Biochemist: A histidine stands among methionines at the binding site of our target, the bacterial ATP-dependent Clp protease adapter protein ClpS.

The target sequence is: MSSTDLDRSPHFTPNTTLDESPESVSKKPSLYDVIMLNDDYTPMDFVTKILQTIFHLSEFDSQQLMMTIHTEGQGHCGTYSFDVANTKILEVKEAAQKEGHPLQCKLNPAESDDE

The starting minibinder, 89 residues long, is: MKMPFSDKEVDELVEKLLKASPSKRKEIALEFLDKVLDERPGEGISKSQVFHGLLVVFYYYYKALGEPIDAARIQKEASEIADELFARR

Folding the sequences together gives this model.
Amino acid sequence: MSSTDLDRSPHFTPNTTLDESPESVSKKPSLYDVIMLNDDYTPMDFVTKILQTIFHLSEFDSQQLMMTIHTEGQGHCGTYSFDVANTKILEVKEAAQKEGHPLQCKLNPAESDDE
Amino acid sequence: MKMPFSDKEVDELVEKLLKASPSKRKEIALEFLDKVLDERPGEGISKSQVFHGLLVVFYYYYKALGEPIDAARIQKEASEIADELFARR
């Protein structure tokens, strides 16, 4: 009943080819930058609090980064793995929505880590 | 970001600071902010909001002077003024 038998489905599987150029292979970034975006409605002290509580910046660095976001339109909050960066963005979105603020972050690929 | 002071309030304080000697900056800021806070009896304004507004004021003050922006100096000056303002209110 639930067991699927093989059938002569017209479904095509993707072709496998051994003739691939090395230059055609793209590398996925291992790290991502979280960038906070300025808006005209989110209070400054809220932004400083978010930078301390979600991004774990010091009081000094949070205040400096807050001013950078305000004067330059955006600022770099941290660099993380894909899953951690997305978690941070969701945390910011949830905290801002709870207070009725439009604060947003974006995710930018960082170059591959070359340590 | 939403500033805790209006554009007019920021401009007025920056201009007052630019016209005065550097040694008078704290006194001028305290006097100005006492008036601003006295004119807001309904909602009030927190020390944190005053501090953040002063970060903006001193950013534009030093920018107008053509001096390098020194975050540590600005944060120290803003903190000292906010602390003193709220200690006596």

Structural biologist: Every structure here is predicted, and every outcome is computed, not measured. Swaps are always in the binder, and the partners they touch belong to the target. Each variant is compared with the baseline, the best design so far.

Biochemist: Take methionine 1 to glutamate, phenylalanine 51 to glutamine and histidine 52 to phenylalanine. Met1 nestles among target Met44, Val47, Met66, Ile69 and His70. In binder helix 3, Phe51 touches Gln63, and His52 touches Met44, Asp45 and Thr48. Is this a better binder?

Structural biologist: No, it is predicted to be far poorer. No reliable pose emerges. Burying a charge in the greasy pocket is probably costly, though the swaps cannot be separated.

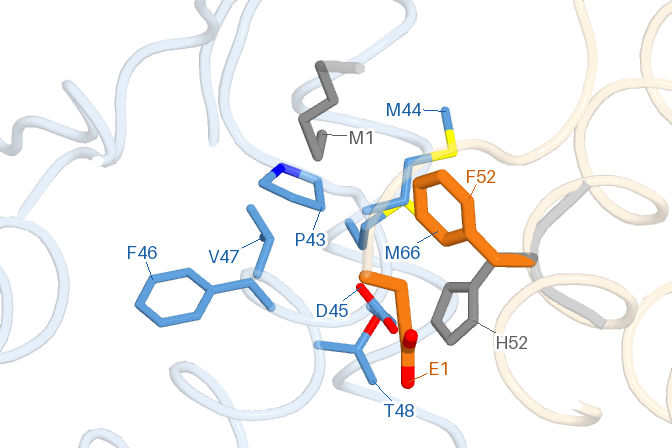
Methionine 1 to glutamate and histidine 52 to phenylalanine, overlaid on the earlier pose near target Met44 and Asp45, with old side chains gray, new ones orange and target residues blue. Dashes in these pictures mark polar contacts in a single prediction; the text follows the consensus of the predictions, so the two can differ.

Biochemist: Consider methionine 1 to leucine, proline 4 to glutamate and tyrosine 59 to leucine. Met1 fills the pocket, Pro4 grazes Met44, and Tyr59 rests against Met67 and Thr71. Improvement or regression?

Structural biologist: A large predicted regression. Both leucines keep the old contacts, but Glu4 approaches target Asp45, and binder Leu55 and Val56 leave Met67. Charge repulsion and looser packing may outweigh new hydrogen bonds elsewhere.

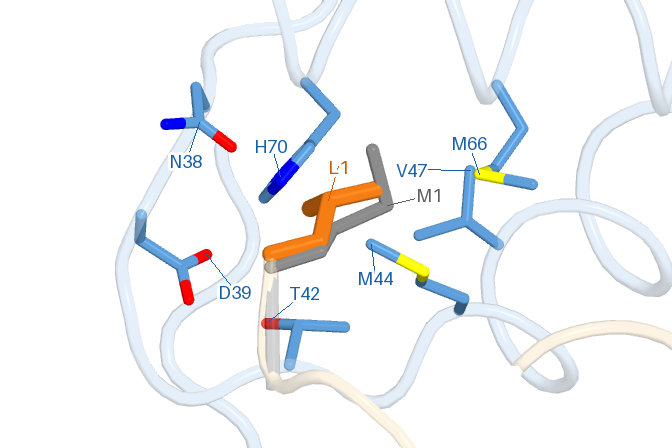
Methionine 1 to leucine, among target Met44, Val47, Met66 and His70.

Biochemist: What about methionine 3 to alanine, valine 56 to alanine and glutamine 75 to methionine? Met3 touches Met44 and His70, Val56 touches Met44 and Met67, and Gln75, in helix 4, meets Phe60 and Gln63.

Structural biologist: Complex formation is predicted to be strongly disfavoured. Ala3 only brushes Met44 and Ala56 loses Met67, while Met75 trades a hydrogen bond for contact with Gln64. Uncovering the target's methionines is a plausible cause.

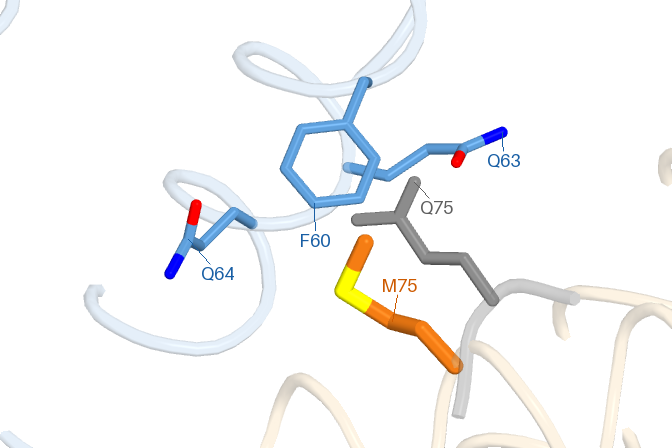
Glutamine 75 to methionine, beside target Phe60, Gln63 and Gln64.

Biochemist: How does the bound state respond to methionine 3 to leucine, alanine 71 to valine and alanine 72 to isoleucine? Met3 spans Met44 and His70; both alanines touch Phe60, and Ala71 also meets Gln64.

Structural biologist: It is greatly destabilised in the prediction. Leu3 loses His70 and Val71 loses Phe60, which Ile72 retains. Leucine may lack methionine's reach, or the bulkier pair may seat helix 4 badly.

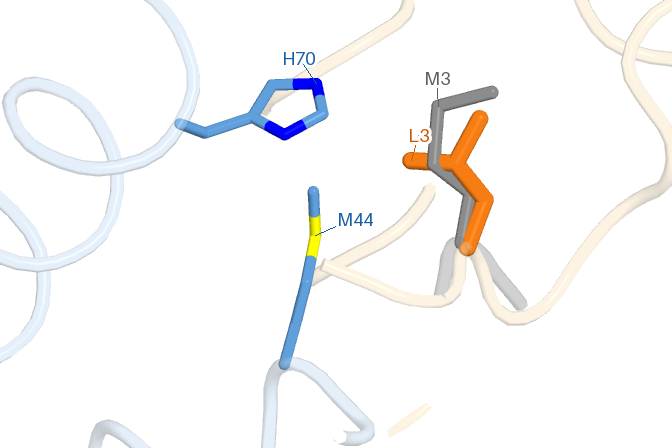
Methionine 3 to leucine, beside target Met44 and His70.

Biochemist: Take methionine 1 to serine, serine 48 to glutamate and glutamine 75 to serine. Met1 occupies the pocket, Ser48 skims Asp45, and Gln75 hydrogen-bonds to the Phe60 backbone. Stronger or weaker?

Structural biologist: Much weaker, by prediction, with no dependable placement to inspect. Serine would presumably leave the pocket mostly empty, and Glu48 could repel target Asp45.

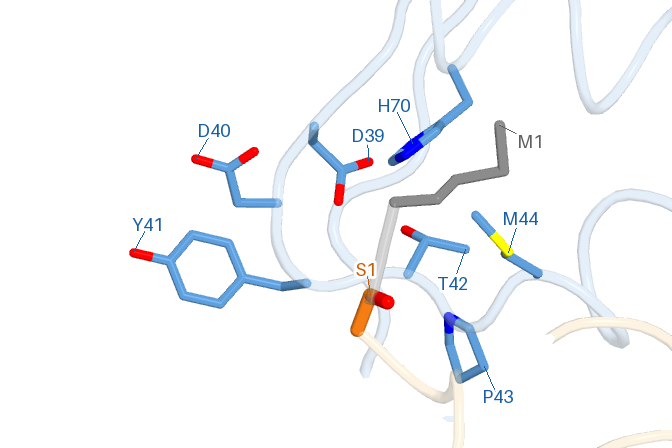
Methionine 1 to serine, overlaid on the earlier pose near target Asp39, Met44 and His70.

Biochemist: Lys2 lies against target Tyr41 and makes backbone hydrogen bonds with Thr42 and Met44. Does lysine 2 to isoleucine alone give a better binder?

Structural biologist: No, a far poorer one is predicted. Ile2 keeps Tyr41 and Thr42 but loses the bond to Met44. Isoleucine branches right beside the backbone, which may hinder this closely held segment.

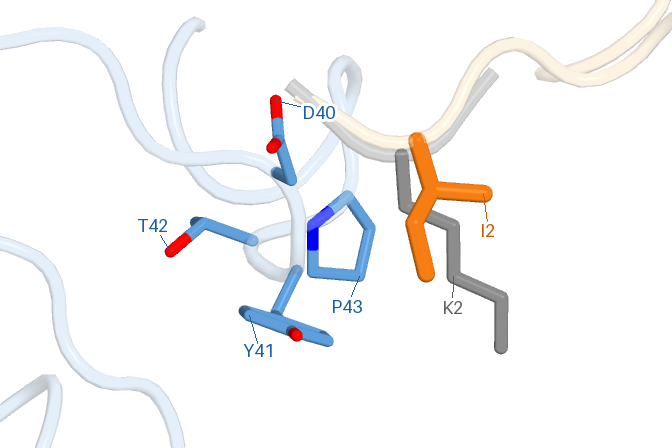
Lysine 2 to isoleucine, beside target Tyr41 and Thr42.

Biochemist: And lysine 2 to glutamine, at that same Tyr41 contact: improvement or regression?

Structural biologist: Neither; it is predicted to perform on par, so lysine stays. Gln2 preserves the Tyr41 contact and both backbone bonds, suggesting that positive charge is dispensable here.

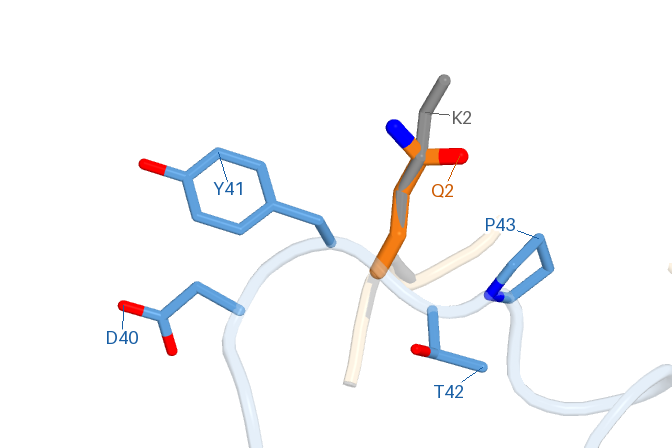
Lysine 2 to glutamine, beside target Tyr41 and Thr42.

Biochemist: Now combine methionine 1 to leucine, lysine 2 to arginine and glutamine 75 to methionine. The old residues meet the pocket, Tyr41 and the Phe60 patch, respectively. What happens to complex formation?

Structural biologist: It is predicted to be favoured, and this becomes the baseline. Leu1 keeps the pocket contacts and backbone bonds to Asn38, Asp39 and His70. Arg2 adds Pro43 but loses the Met44 bond, and Met75 covers Phe60, Gln63 and Gln64. Binder His52 also switches its hydrogen bond from Thr48 to Gln63. Broader packing may help, though no swap earns individual credit. Leu1 and Met75 both appear in earlier losing variants, so their companions evidently matter.

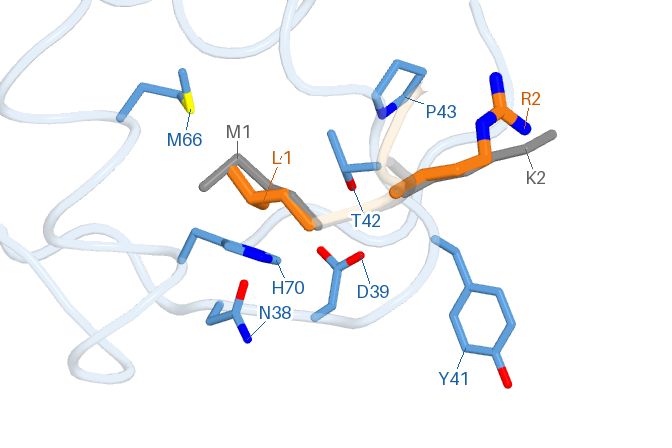
Methionine 1 to leucine and lysine 2 to arginine, near target Tyr41, Pro43, Met66 and His70.

Biochemist: Val56 sits against target Met44 and Met67. How does valine 56 to isoleucine affect the bound state?

Structural biologist: Its computed stability is essentially unaltered, so valine stays. Ile56 additionally reaches His70. There seems to be room for the extra carbon, but little reward.

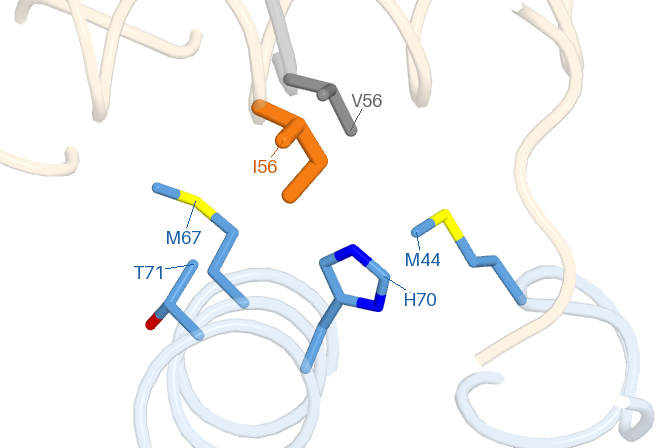
Valine 56 to isoleucine, beside target Met44, Met67 and His70.

Biochemist: Leu1 fills the pocket from Met44 to His70. Is binding stronger or weaker with leucine 1 to glutamine?

Structural biologist: Predicted binding is far weaker. Gln1 hydrogen-bonds to the Met66 backbone but loses Ile69 and His70. That bond probably cannot repay the cost of stripping water from an amide in a hydrophobic cavity.

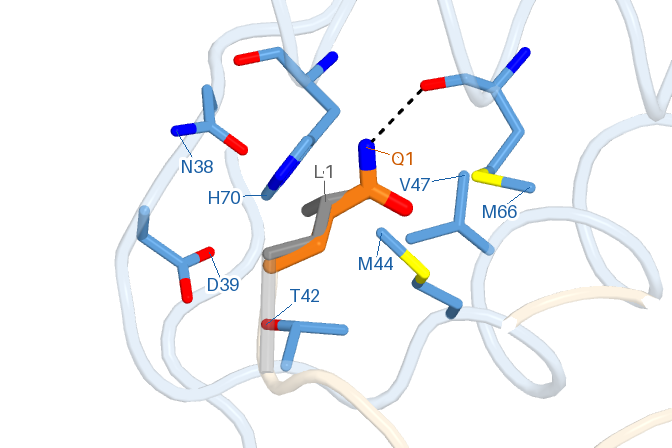
Leucine 1 to glutamine, among target Val47, Met66 and His70.

Biochemist: Arg2 touches target Tyr41 and Pro43. Does reverting arginine 2 to lysine make a better binder?

Structural biologist: No, they are predicted to be on par, and arginine stays. Lys2 keeps Tyr41 and the Thr42 bond without reaching Pro43, so that extra contact seems to contribute little.

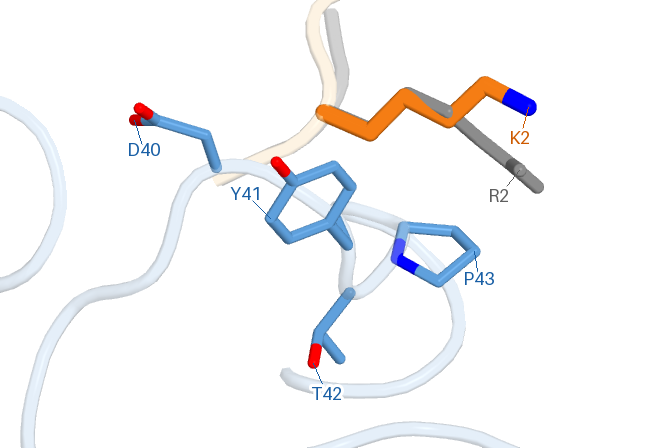
Arginine 2 to lysine, beside target Tyr41 and Pro43.

Biochemist: Consider arginine 2 to valine, tyrosine 59 to alanine and methionine 75 to leucine. Arg2 covers Tyr41 and Pro43, Tyr59 covers Met67 and Thr71, and Met75 covers the Phe60 patch. Improvement or regression?

Structural biologist: A steep regression in the prediction. Val2 loses Pro43, Ala59 scarcely reaches Met67, and Leu75 loses Gln64. Removing the aromatic ring may hurt, as may valine's isoleucine-like branching, although both backbone bonds at position 2 form.

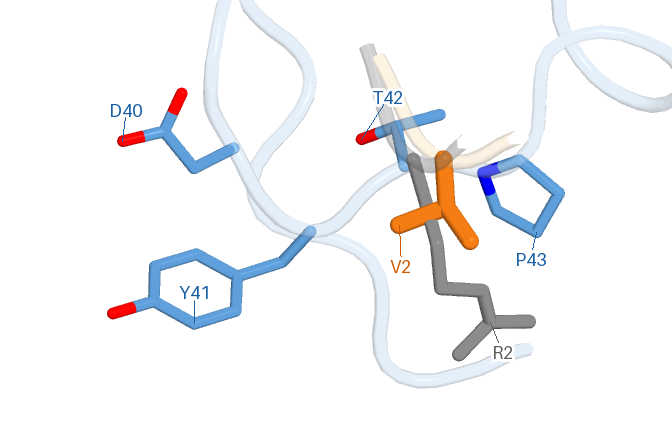
Arginine 2 to valine, beside target Tyr41, Thr42 and Pro43.

Biochemist: What about histidine 52 to glutamine, leucine 55 to glutamine and alanine 72 to glutamate? His52 meets Met44, Asp45, Gln63 and Met66; Leu55 touches Met67, and Ala72 touches Phe60.

Structural biologist: Complex formation is predicted to be favoured, and all three enter the baseline. Gln52 keeps its partners and adds hydrogen bonds to Thr48 and the Asp45 backbone. Gln55 bonds to Gln63 while retaining Met67, and Glu72 still touches Phe60. Flexible amides probably suit this polar rim, though their effect is not isolated.

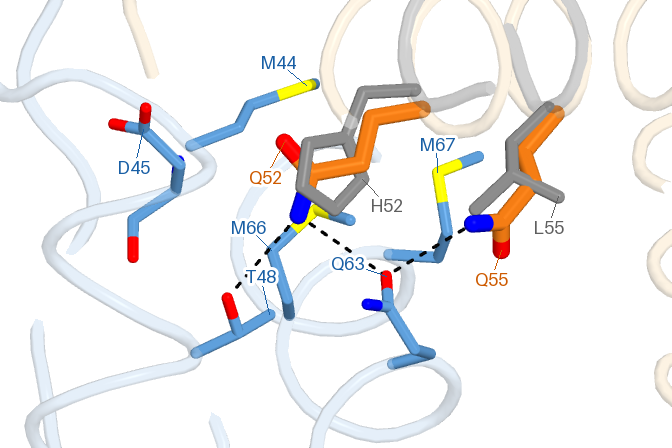
Histidine 52 to glutamine and leucine 55 to glutamine, near target Asp45, Thr48, Gln63 and Met67.

Biochemist: Take arginine 2 to tyrosine, phenylalanine 51 to leucine and tyrosine 60 to arginine. Arg2 meets Tyr41 and Pro43, Phe51 leans on Gln63, and binder Tyr60 has no lasting partner. How does the bound state fare?

Structural biologist: It is modelled as severely destabilised. Tyr2 keeps the contacts, Arg60 remains unengaged, and Leu51 hardly reaches Gln63. Binder Gln52 loses its bonds to Thr48 and Gln63, so the Phe51 ring may support that network, but any of these swaps could contribute.

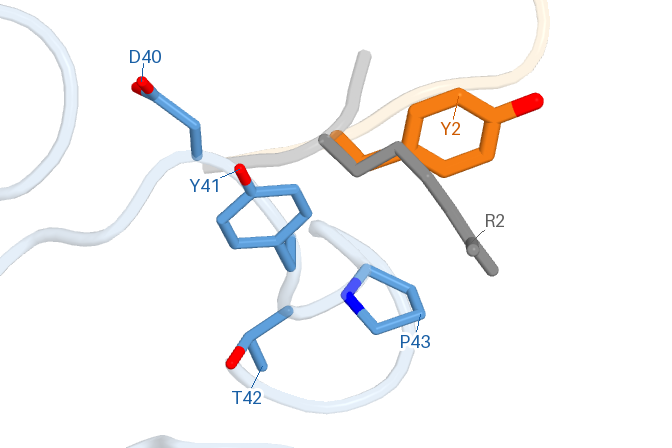
Arginine 2 to tyrosine, beside target Tyr41 and Pro43.

Biochemist: In this baseline, Ser48 in helix 3 makes no consistent target contact. Stronger or weaker with serine 48 to leucine?

Structural biologist: Stronger, by prediction, and it joins the baseline. Leu48 settles against target Asp45. The longer side chain probably closes a gap at the edge of the interface.

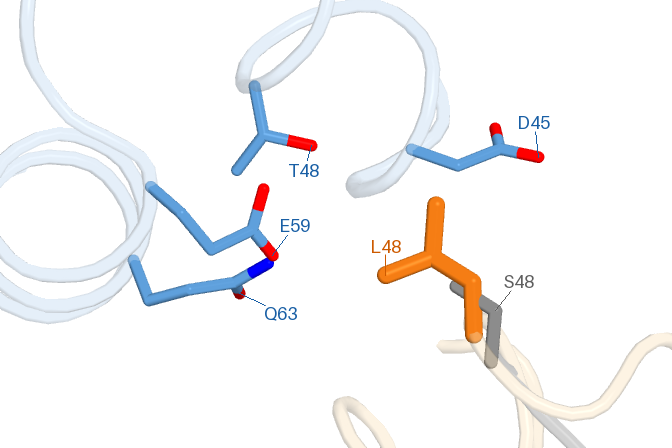
Serine 48 to leucine, near target Asp45 and Thr48.

Biochemist: Consider leucine 1 to valine, leucine 48 to lysine and glutamine 49 to arginine. Leu1 fills the pocket, Leu48 touches Asp45, and Gln49 hydrogen-bonds to it. Is this a better binder?

Structural biologist: No, it is predicted to be much poorer. Lys48 still touches Asp45 and Arg49 forms a salt bridge with it, but Val1 loses Met66 and Ile69. Valine is probably too short for the pocket, and surface charge pairing does not appear to compensate.

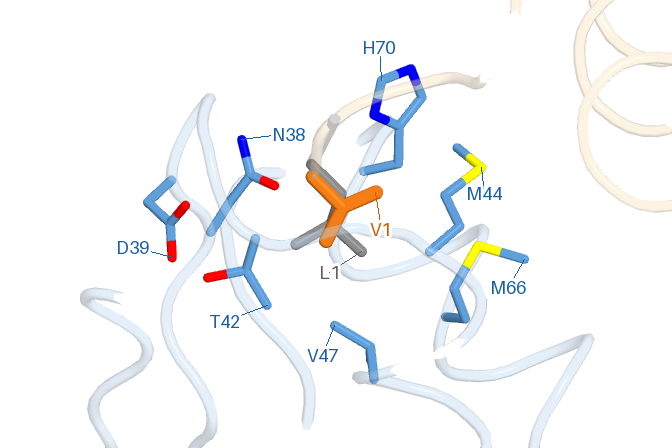
Leucine 1 to valine, among target Val47, Met66 and His70.

Biochemist: Which design is best overall?

Structural biologist: The one carrying Leu1, Arg2, Leu48, Gln52, Gln55, Glu72 and Met75. It is predicted to bind far better than the start, with a confidently modelled interface.

Its sequence is: LRMPFSDKEVDELVEKLLKASPSKRKEIALEFLDKVLDERPGEGISKLQVFQGLQVVFYYYYKALGEPIDAERIMKEASEIADELFARR

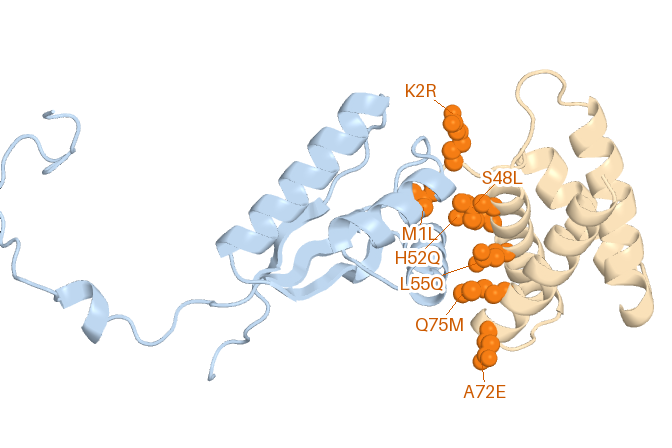
The final complex, with the target pale blue, the binder pale orange and side chains that differ from the start as orange spheres.

Biochemist: So what does this target want from a binder?

Structural biologist: The predictions favour an N-terminal leucine or methionine that reaches target Met66 and Ile69, with its backbone bonded to Asn38, Asp39 and His70. Position 2 suits arginine, lysine or glutamine lying along target Tyr41. Binder Met3, Val56 and Tyr59 cover the surface around target Met44 and Met67.

Around the rim, they favour leucine at 48 against target Asp45 and, as part of combined swaps, hydrogen-bonding glutamines at 52 and 55 and methionine at 75 over target Phe60.

They argue against polar or short residues at position 1 and branching beside the backbone at position 2. Less certainly, because those swaps come in groups, they discourage placing negative charge near target Asp45 or trimming binder positions 3, 51, 56 and 59.